Designing a minibinder against CheB from Algiphilus

The binder covers a surface of the chemotaxis protein CheB that is built from several loops and the helices beside them. The surface mixes an exposed phenylalanine, prolines and alanines with polar groups and positively charged arginines. All structures and outcomes here are computational predictions, not measured results.

Target sequence, possibly a single domain of the protein: MMHPEAAARALVIVGSSGAYAALADLLPQLAAPGDVAVILLLHLPERGMPEGFSSLDRLCAIPVGEAAERAPARGGMLHVAPPGYHLLVERDGCFSYSLHDRERYVRPAADVLLDSAADCWGPHLCACILSGANDDGAQGMRAVRDRGGFSLAQTPAEAQFPRMPRAAIDAGGVQQVATMQELRRELNQWMS

Starting binder, 63 residues: MTREELIERFAKALAEFIRENKKPVTSKQLEQLIEVLLEFVDNGEDLEAFLEMLEDYREYHLD

Co-folded model of the target and the binder:
Amino acid sequence: MMHPEAAARALVIVGSSGAYAALADLLPQLAAPGDVAVILLLHLPERGMPEGFSSLDRLCAIPVGEAAERAPARGGMLHVAPPGYHLLVERDGCFSYSLHDRERYVRPAADVLLDSAADCWGPHLCACILSGANDDGAQGMRAVRDRGGFSLAQTPAEAQFPRMPRAAIDAGGVQQVATMQELRRELNQWMS
Amino acid sequence: MTREELIERFAKALAEFIRENKKPVTSKQLEQLIEVLLEFVDNGEDLEAFLEMLEDYREYHLD
Repeated sequence: MMHPEAAARALVIVGSSGAYAALADLLPQLAAPGDVAVILLLHLPERGMPEGFSSLDRLCAIPVGEAAERAPARGGMLHVAPPGYHLLVERDGCFSYSLHDRERYVRPAADVLLDSAADCWGPHLCACILSGANDDGAQGMRAVRDRGGFSLAQTPAEAQFPRMPRAAIDAGGVQQVATMQELRRELNQWMS
Repeated sequence: MTREELIERFAKALAEFIRENKKPVTSKQLEQLIEVLLEFVDNGEDLEAFLEMLEDYREYHLD
């Protein structure tokens, strides 16, 4: 049963190397209505996001907060996955954390988030995979698509590091490949 | 294997990739690839994954 404060729909955005720069055009114009929770996983080294939430909060058009354990994925805001844990979405739309590699999941943080979000929101999920240097997210994007969600990737030709979007495309998990400018249009249209 | 030994292995692979490349790698591109190299080492990624990343990077940015 969905938590009463959890959003009916969700947008999940994942990326790593080069993704912060790719988001600079999207976040200022991100228009999430009250029934859409936006969840962001950026798997970056410390130097890639030097001010943490402060950078994102200044850049983003909607409120930004940490995806806190046991909190519902509330609509109309950006929930940022914390470092140090794998972020999951439970079937009631609340966040949970998984311990590192010993408990359940081998390193692919984006795969874990996407798979759990796909179980929670099914056809009401949109997922977008951006620049990154490894293949994390490829299986998760497949799960999103298989459960009826809408799946997009930044075009590898634009991505600073094309491996991450390319791996998702090659795994068959991506329905639409787009530049960041096109993604801004498509994501806001999907949320509207 | 120590962190330094892993860096040396990945750096050798990067150096070979650069030598085999049709176009020279710019200083900016090299800095970006070194940052990713360090990320791979620190995250425990294996060399095969790094080589796959380099091949995708070449296809889209170095050809």

The starting binder meets the target mainly through its second and third helices. Its Gln32, Val36, Met53 and Tyr57 gather around the target's Phe161, while its Phe40 lies against the target's Ala133 and Asn134. On the third helix, binder residues Glu52 and Asp56 pair with target Arg163, and Glu59 pairs with target Arg166. Each variant is made from, and compared with, the parent sequence, meaning the best design up to that point. All mutations are in the binder.

1. What does M53L/Y60W/H61M, in the third helix, do to the starting design? Result: The calculation strongly disfavors it, and the parent sequence stays. In the parent, binder Met53 rests against target Ala133 and Phe161. Binder Tyr60 covers target Pro156, Ala157 and Pro162 and hydrogen-bonds to Arg166, while binder His61 hydrogen-bonds to the target backbone at Ala159 and Gln160. The variant cannot be placed reliably, so its contacts are unknown. Methionine cannot replace histidine's hydrogen bonding, and tryptophan may be too bulky, but the blame cannot be assigned to one mutation.

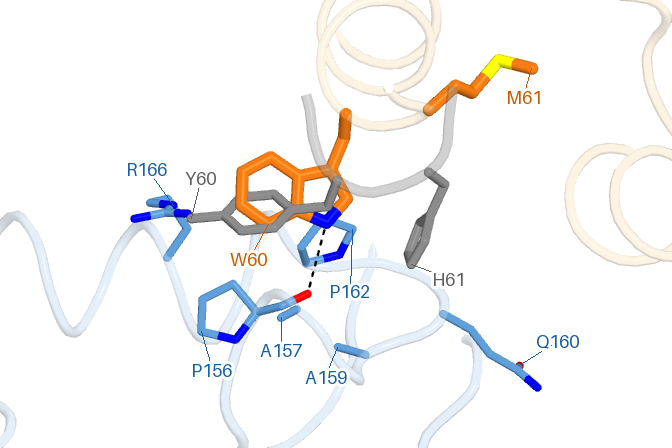
Y60W and H61M beside target Pro156, Ala157, Ala159, Gln160, Pro162 and Arg166, with old side chains in gray, new ones in orange and target residues in blue. The close-ups each come from a single predicted structure, whose polar contacts are dashed; a bond that most other predictions lack is treated as absent in the text.

2. How does N43E, at the end of the second helix, compare? Result: The modelled interaction gets stronger, and N43E is carried forward. The binder's Asn43 has no consistent partner, whereas Glu43 forms a hydrogen bond with the target's His43. The longer side chain and its carboxylate, a good hydrogen-bond acceptor, may both help it engage the histidine. Since this is the only mutation, the gain belongs to it.

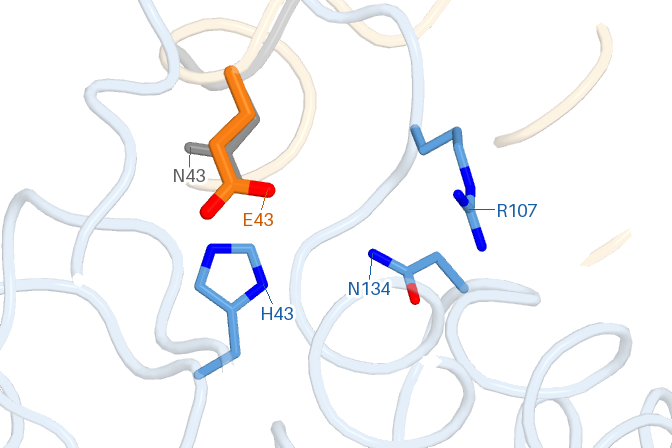
N43E with target His43, Arg107 and Asn134.

3. What follows from E31A/Q32A in the second helix? Result: This pair is favored by the calculation, and both mutations enter the parent sequence. Binder position 31 makes no lasting target contact as either residue. Binder Gln32 touches target Gln160 and Phe161 and hydrogen-bonds to Gln160, while Ala32 keeps only the contact with Phe161. That hydrogen bond thus appears dispensable. The contacts do not explain the gain, though alanine's preference for helices could contribute at either position.

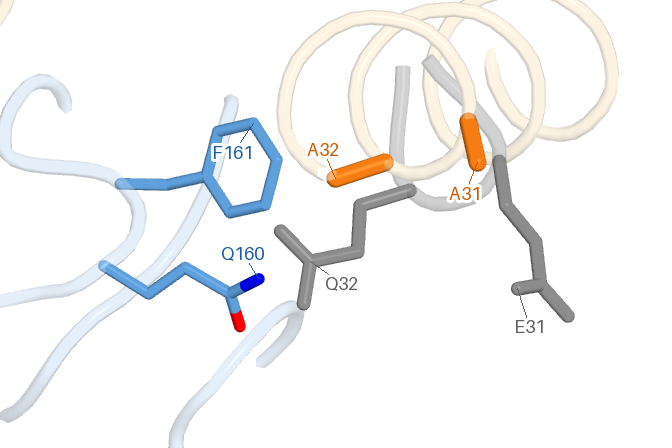
Q32A and E31A with target Gln160 and Phe161.

4. What happens with A32I alone? Result: The modelled interaction gets much weaker, so Ala32 remains. The binder's alanine sits against target Phe161, and with isoleucine no trustworthy complex emerges. Size alone is an unlikely cause, because the longer glutamine fits here in the starting design. Isoleucine branches right next to the backbone, which may crowd the aromatic ring or suit the helix poorly.

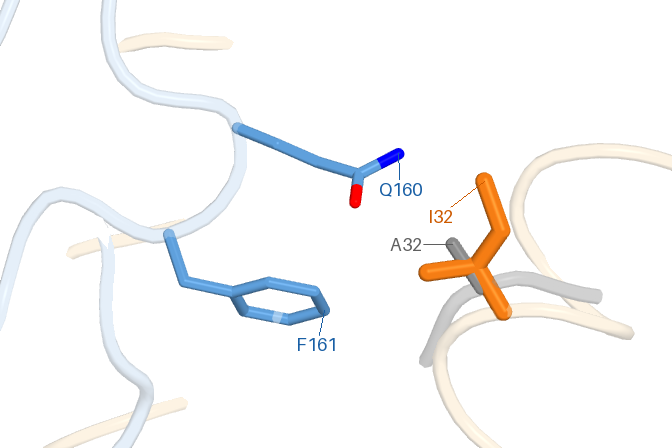
A32I with target Gln160 and Phe161.

5. How does E45Q/E52A, in the connecting loop and third helix, fare? Result: The calculation is essentially indifferent, and the parent sequence is kept. Binder Glu45 hydrogen-bonds to target Asn134, which Gln45 only grazes. Binder Glu52 lies along target Arg163 and forms a salt bridge with it, while Ala52 hardly reaches it. Neither polar contact seems essential in this setting, although opposing effects of the mutations could cancel.

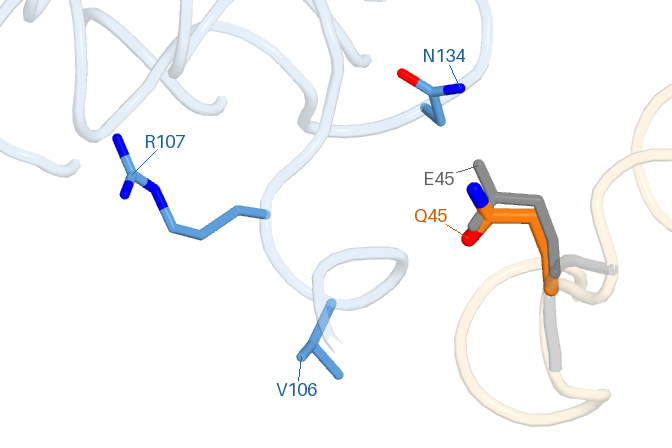
E45Q with target Val106, Arg107 and Asn134.

6. What is the effect of M53V/H61T in the third helix? Result: It is heavily disfavored by the calculation, and neither mutation is retained. The parent uses Met53 against target Ala133 and Phe161, and His61 against the target backbone at Ala159 and Gln160. No dependable binding arrangement is found for the variant. Both new residues are beta-branched and tend to destabilize helices, and threonine may be too short to reach the backbone. As in variant 1, positions 53 and 61 change together, so their effects cannot be separated.

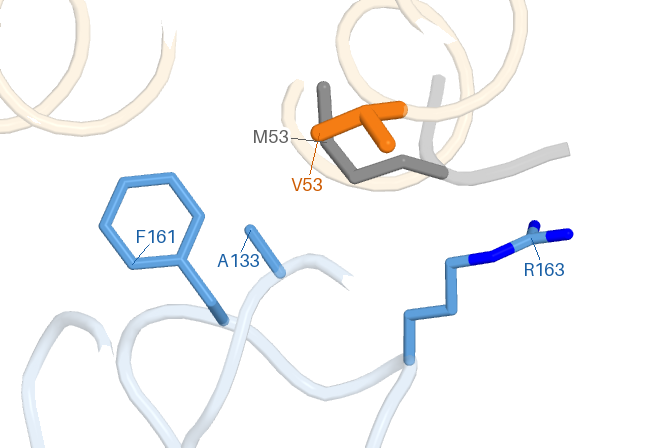
M53V with target Ala133, Phe161 and Arg163.

7. Where does G44L/E59R, in the loop and third helix, leave the design? Result: Predicted binding is far weaker, and the parent sequence stands. Binder Gly44 has no regular target contact, while binder Glu59 forms a salt bridge with target Arg166. The variant's position on the target is too uncertain to interpret. Arginine at 59 would replace attraction with repulsion, and leucine at 44 could hinder a turn that relies on glycine's flexibility. Either might account for the loss.

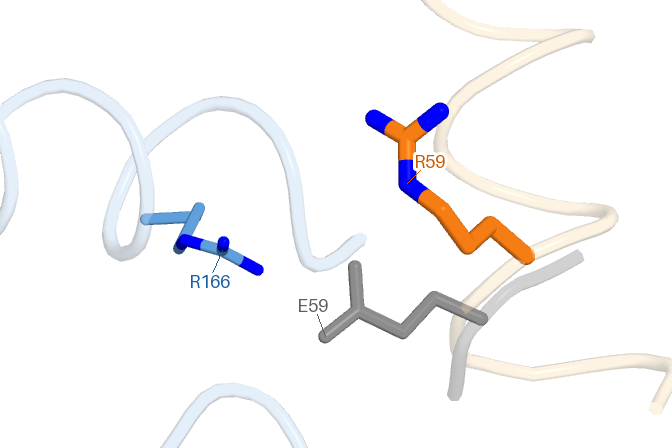
E59R with target Arg166, the variant laid onto the earlier design's pose.

8. What does N21A/E39Q/M53S, spanning a loop and both contacting helices, produce? Result: The calculation favors this variant, which becomes the parent sequence. Binder position 21 has no persistent target contact before or after, and binder Gln39 preserves the hydrogen bond that Glu39 makes to target Ser17. The clearest change is at binder position 53. Methionine's nonpolar contacts with target Ala133 and Phe161 give way to a serine that hydrogen-bonds to the Ala133 backbone and touches Arg163. A small hydroxyl-bearing residue plausibly suits this stretch of backbone, though the other mutations may share the credit.

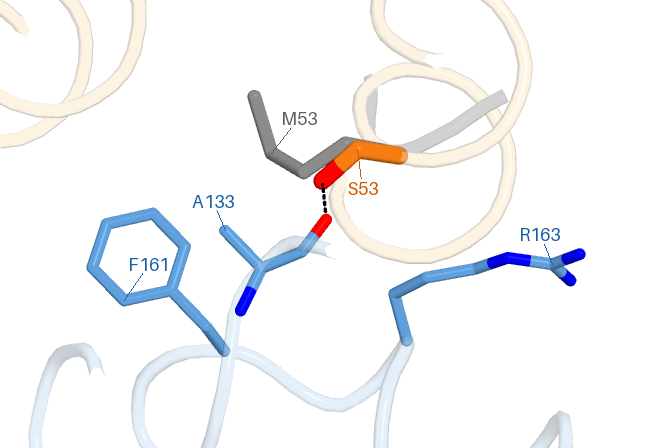
M53S with target Ala133, Phe161 and Arg163.

9. How does E52A/Y60F in the third helix compare? Result: A stronger modelled interaction carries both mutations forward. Binder Ala52 gives up the salt bridge to target Arg163 and only brushes that residue. Binder Phe60 loses tyrosine's hydrogen bond to target Arg166, but rests against that arginine and still covers Pro156, Ala157 and Pro162, a nonpolar patch well suited to an aromatic ring. Elsewhere, binder Glu45 gains contact with target Arg107. The pair may let the binder settle differently, but neither mutation is tested alone, and E52A brings no net gain alongside E45Q in variant 5.

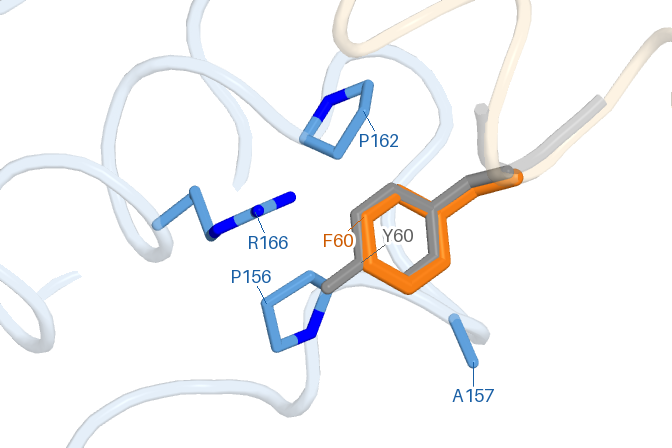
Y60F with target Pro156, Ala157, Pro162 and Arg166.

10. What comes of E43D alone? Result: The modelled interaction is about unchanged, so Glu43 stays. Both of these binder residues touch the target's His43 and hydrogen-bond to it. Aspartate is about as long as the original asparagine yet performs like glutamate, suggesting that the gain in variant 2 owes more to the carboxylate than to added reach.

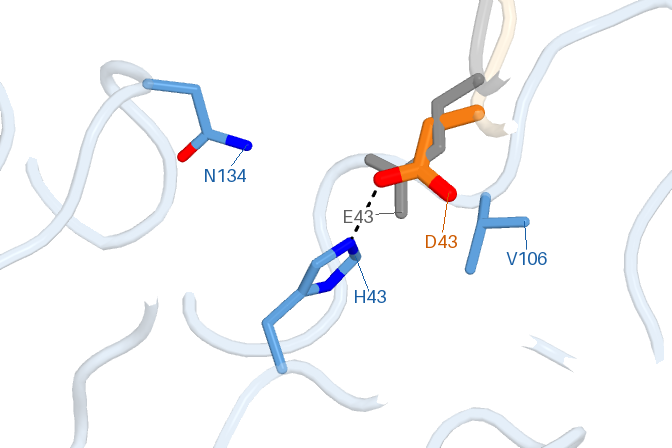
E43D with target His43, Val106 and Asn134.

11. What happens with A52R/D56N in the third helix? Result: The variant is strongly disfavored by the calculation and is dropped. In the parent, Asp56 lies against target Arg163 and Arg166 and forms salt bridges with them, while Ala52 skims Arg163. Neither Asn56 nor Arg52 holds a steady target contact. The binder also shifts, so that its Glu45 loses target Arg107 and Asn134 and its Ser53 loses Arg163. Removing a negative charge and adding a positive one beside these arginines probably undermines the fit, with each mutation's share unresolved.

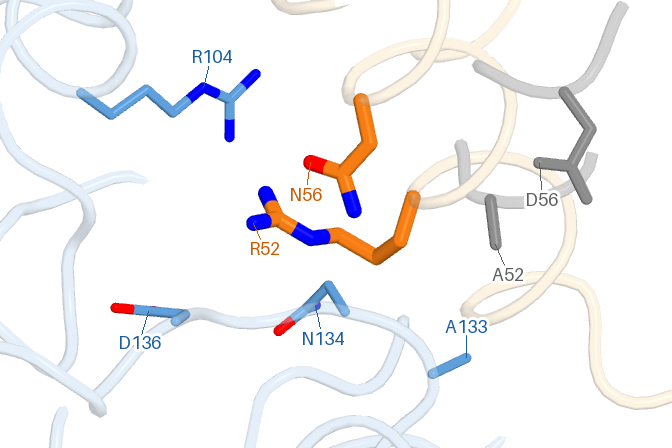
D56N and A52R with target Arg104, Ala133, Asn134 and Asp136, the old binder laid onto the new pose.

12. How does E45L/F60M, in the loop and third helix, fare? Result: The modelled interaction weakens sharply, leaving the parent sequence in place. Binder Leu45 still touches target Asn134, but loses glutamate's hydrogen bond to it and the contact with Arg107. Binder Met60 reaches target Pro156, Ala157 and Pro162 but no longer Arg166. A flexible chain may cover this patch less well than a flat ring, and leucine is a poor match for polar neighbors. The mild outcome of variant 5 cautions against blaming the lost hydrogen bond alone.

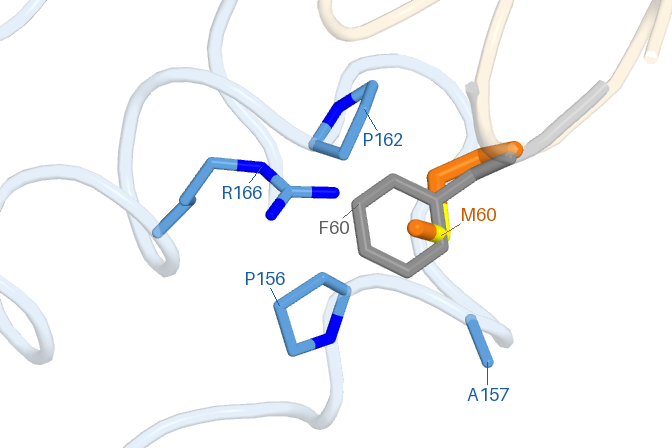
F60M with target Pro156, Ala157, Pro162 and Arg166.

13. What is the effect of S27A/F60Y, in the second and third helices? Result: The calculation shows no clear preference, and the parent sequence is retained. Neither serine nor alanine at binder position 27 keeps contact with the target. Binder Tyr60 covers target Pro156, Ala157 and Pro162 as phenylalanine does, and regains its hydrogen bond to Arg166. The ring appears to matter more than the hydroxyl, which also argues against crediting Y60F alone for variant 9.

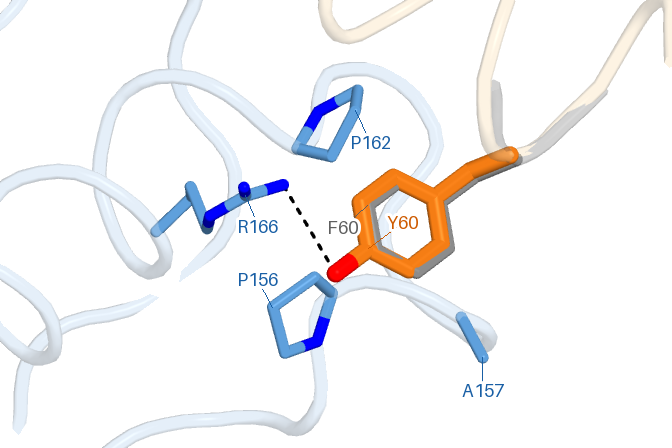
F60Y with target Pro156, Ala157, Pro162 and Arg166.

14. What does A32M/E35L/L38H do in the second helix? Result: Predicted binding gets weaker, and the mutations are discarded. Binder Met32 keeps the contact with target Phe161 and adds Gln160. However, binder Glu35 forms a salt bridge with target Arg47 in the parent, and Leu35 has no stable partner. Binder His38 loses leucine's glancing contact with that arginine, and binder Glu45 loses target Arg107. The missing salt bridge is a plausible cause, though it is not isolated. Methionine's fit is consistent with branching, more than size, being the difficulty in variant 4.

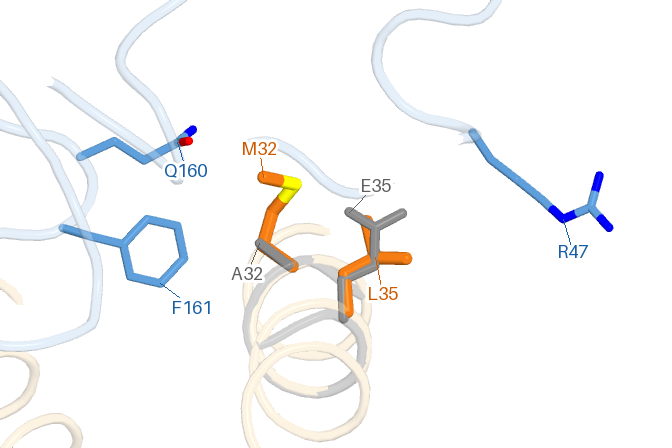
A32M and E35L with target Arg47, Gln160 and Phe161.

15. What follows from V36L/E43L/E59Q, across the second and third helices? Result: The calculation disfavors it by a wide margin, and the parent sequence stays. Binder Leu36 contacts target Ala133 and Phe161, as valine does. Binder Leu43 gives up the target's His43 and touches the target's Pro45 instead, while binder Gln59 loses the salt bridge to Arg166. Binder Ser53 gains packing against target Ala133, but binder Ala32, Phe40 and Glu45 lose their contacts with Phe161, Asn134 and Arg107, respectively. Removing the carboxylates probably hurts, and the larger leucine at 36 may also displace its neighbors.

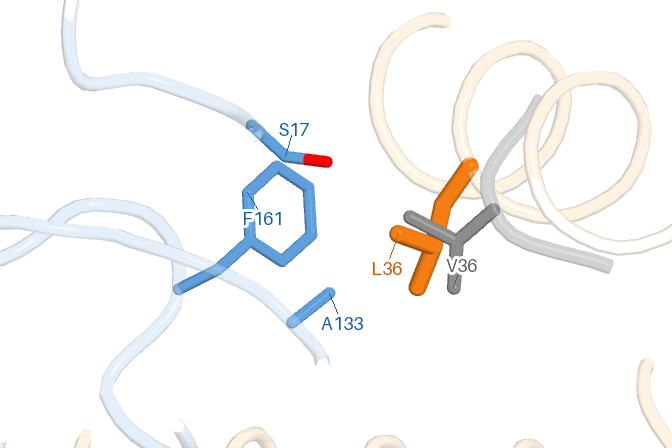
V36L with target Ser17, Ala133 and Phe161.

The best design overall is variant 9, which carries N21A/E31A/Q32A/E39Q/N43E/E52A/M53S/Y60F. Its predicted interaction is far stronger than that of the starting binder, and its interface is modelled with confidence.

Final binder: MTREELIERFAKALAEFIREAKKPVTSKQLAALIEVLLQFVDEGEDLEAFLASLEDYREFHLD

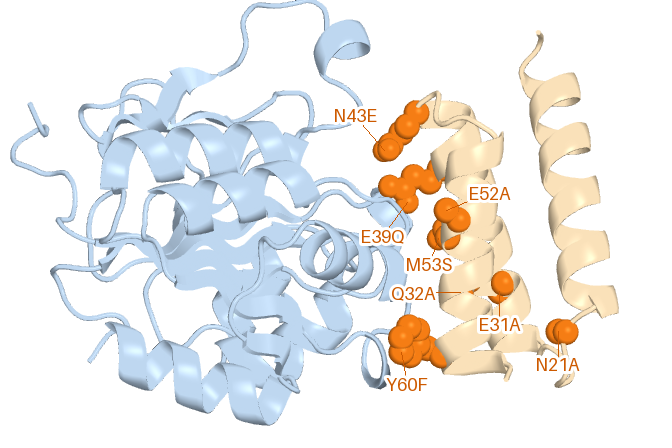
The whole final complex, with the target in pale blue, the binder in pale orange and side chains that differ from the start as orange spheres.

The predictions favor a binder with a compact nonpolar center. Its Ala32, Val36 and Tyr57 surround target Phe161, and its Phe40 covers target Ala133 and Asn134, although positions 40 and 57 are never varied. At binder position 60, either phenylalanine or tyrosine suits the target's Pro156, Ala157 and Pro162.

Around this center, the predictions favor acidic side chains facing the target's arginines and histidine. The clearest case is glutamate or aspartate at binder position 43, opposite target His43. Support for binder Asp56 against Arg163 and Arg166, Glu59 against Arg166 and Glu35 against Arg47 comes from combined mutations, and the acid at 52 appears dispensable. The favored design also hydrogen-bonds to the target backbone through Ser53 and His61, to target Ser17 through Gln39, and to target Asn134 through Glu45.

The firmest thing to avoid is isoleucine at binder position 32. On the less direct evidence of combined mutations, the predictions also discourage positive charge at 52 or 59, neutralizing 56 or 59, leucine in place of the acids at 35, 43 or 45, tryptophan or methionine at 60, and replacing Gly44 or His61.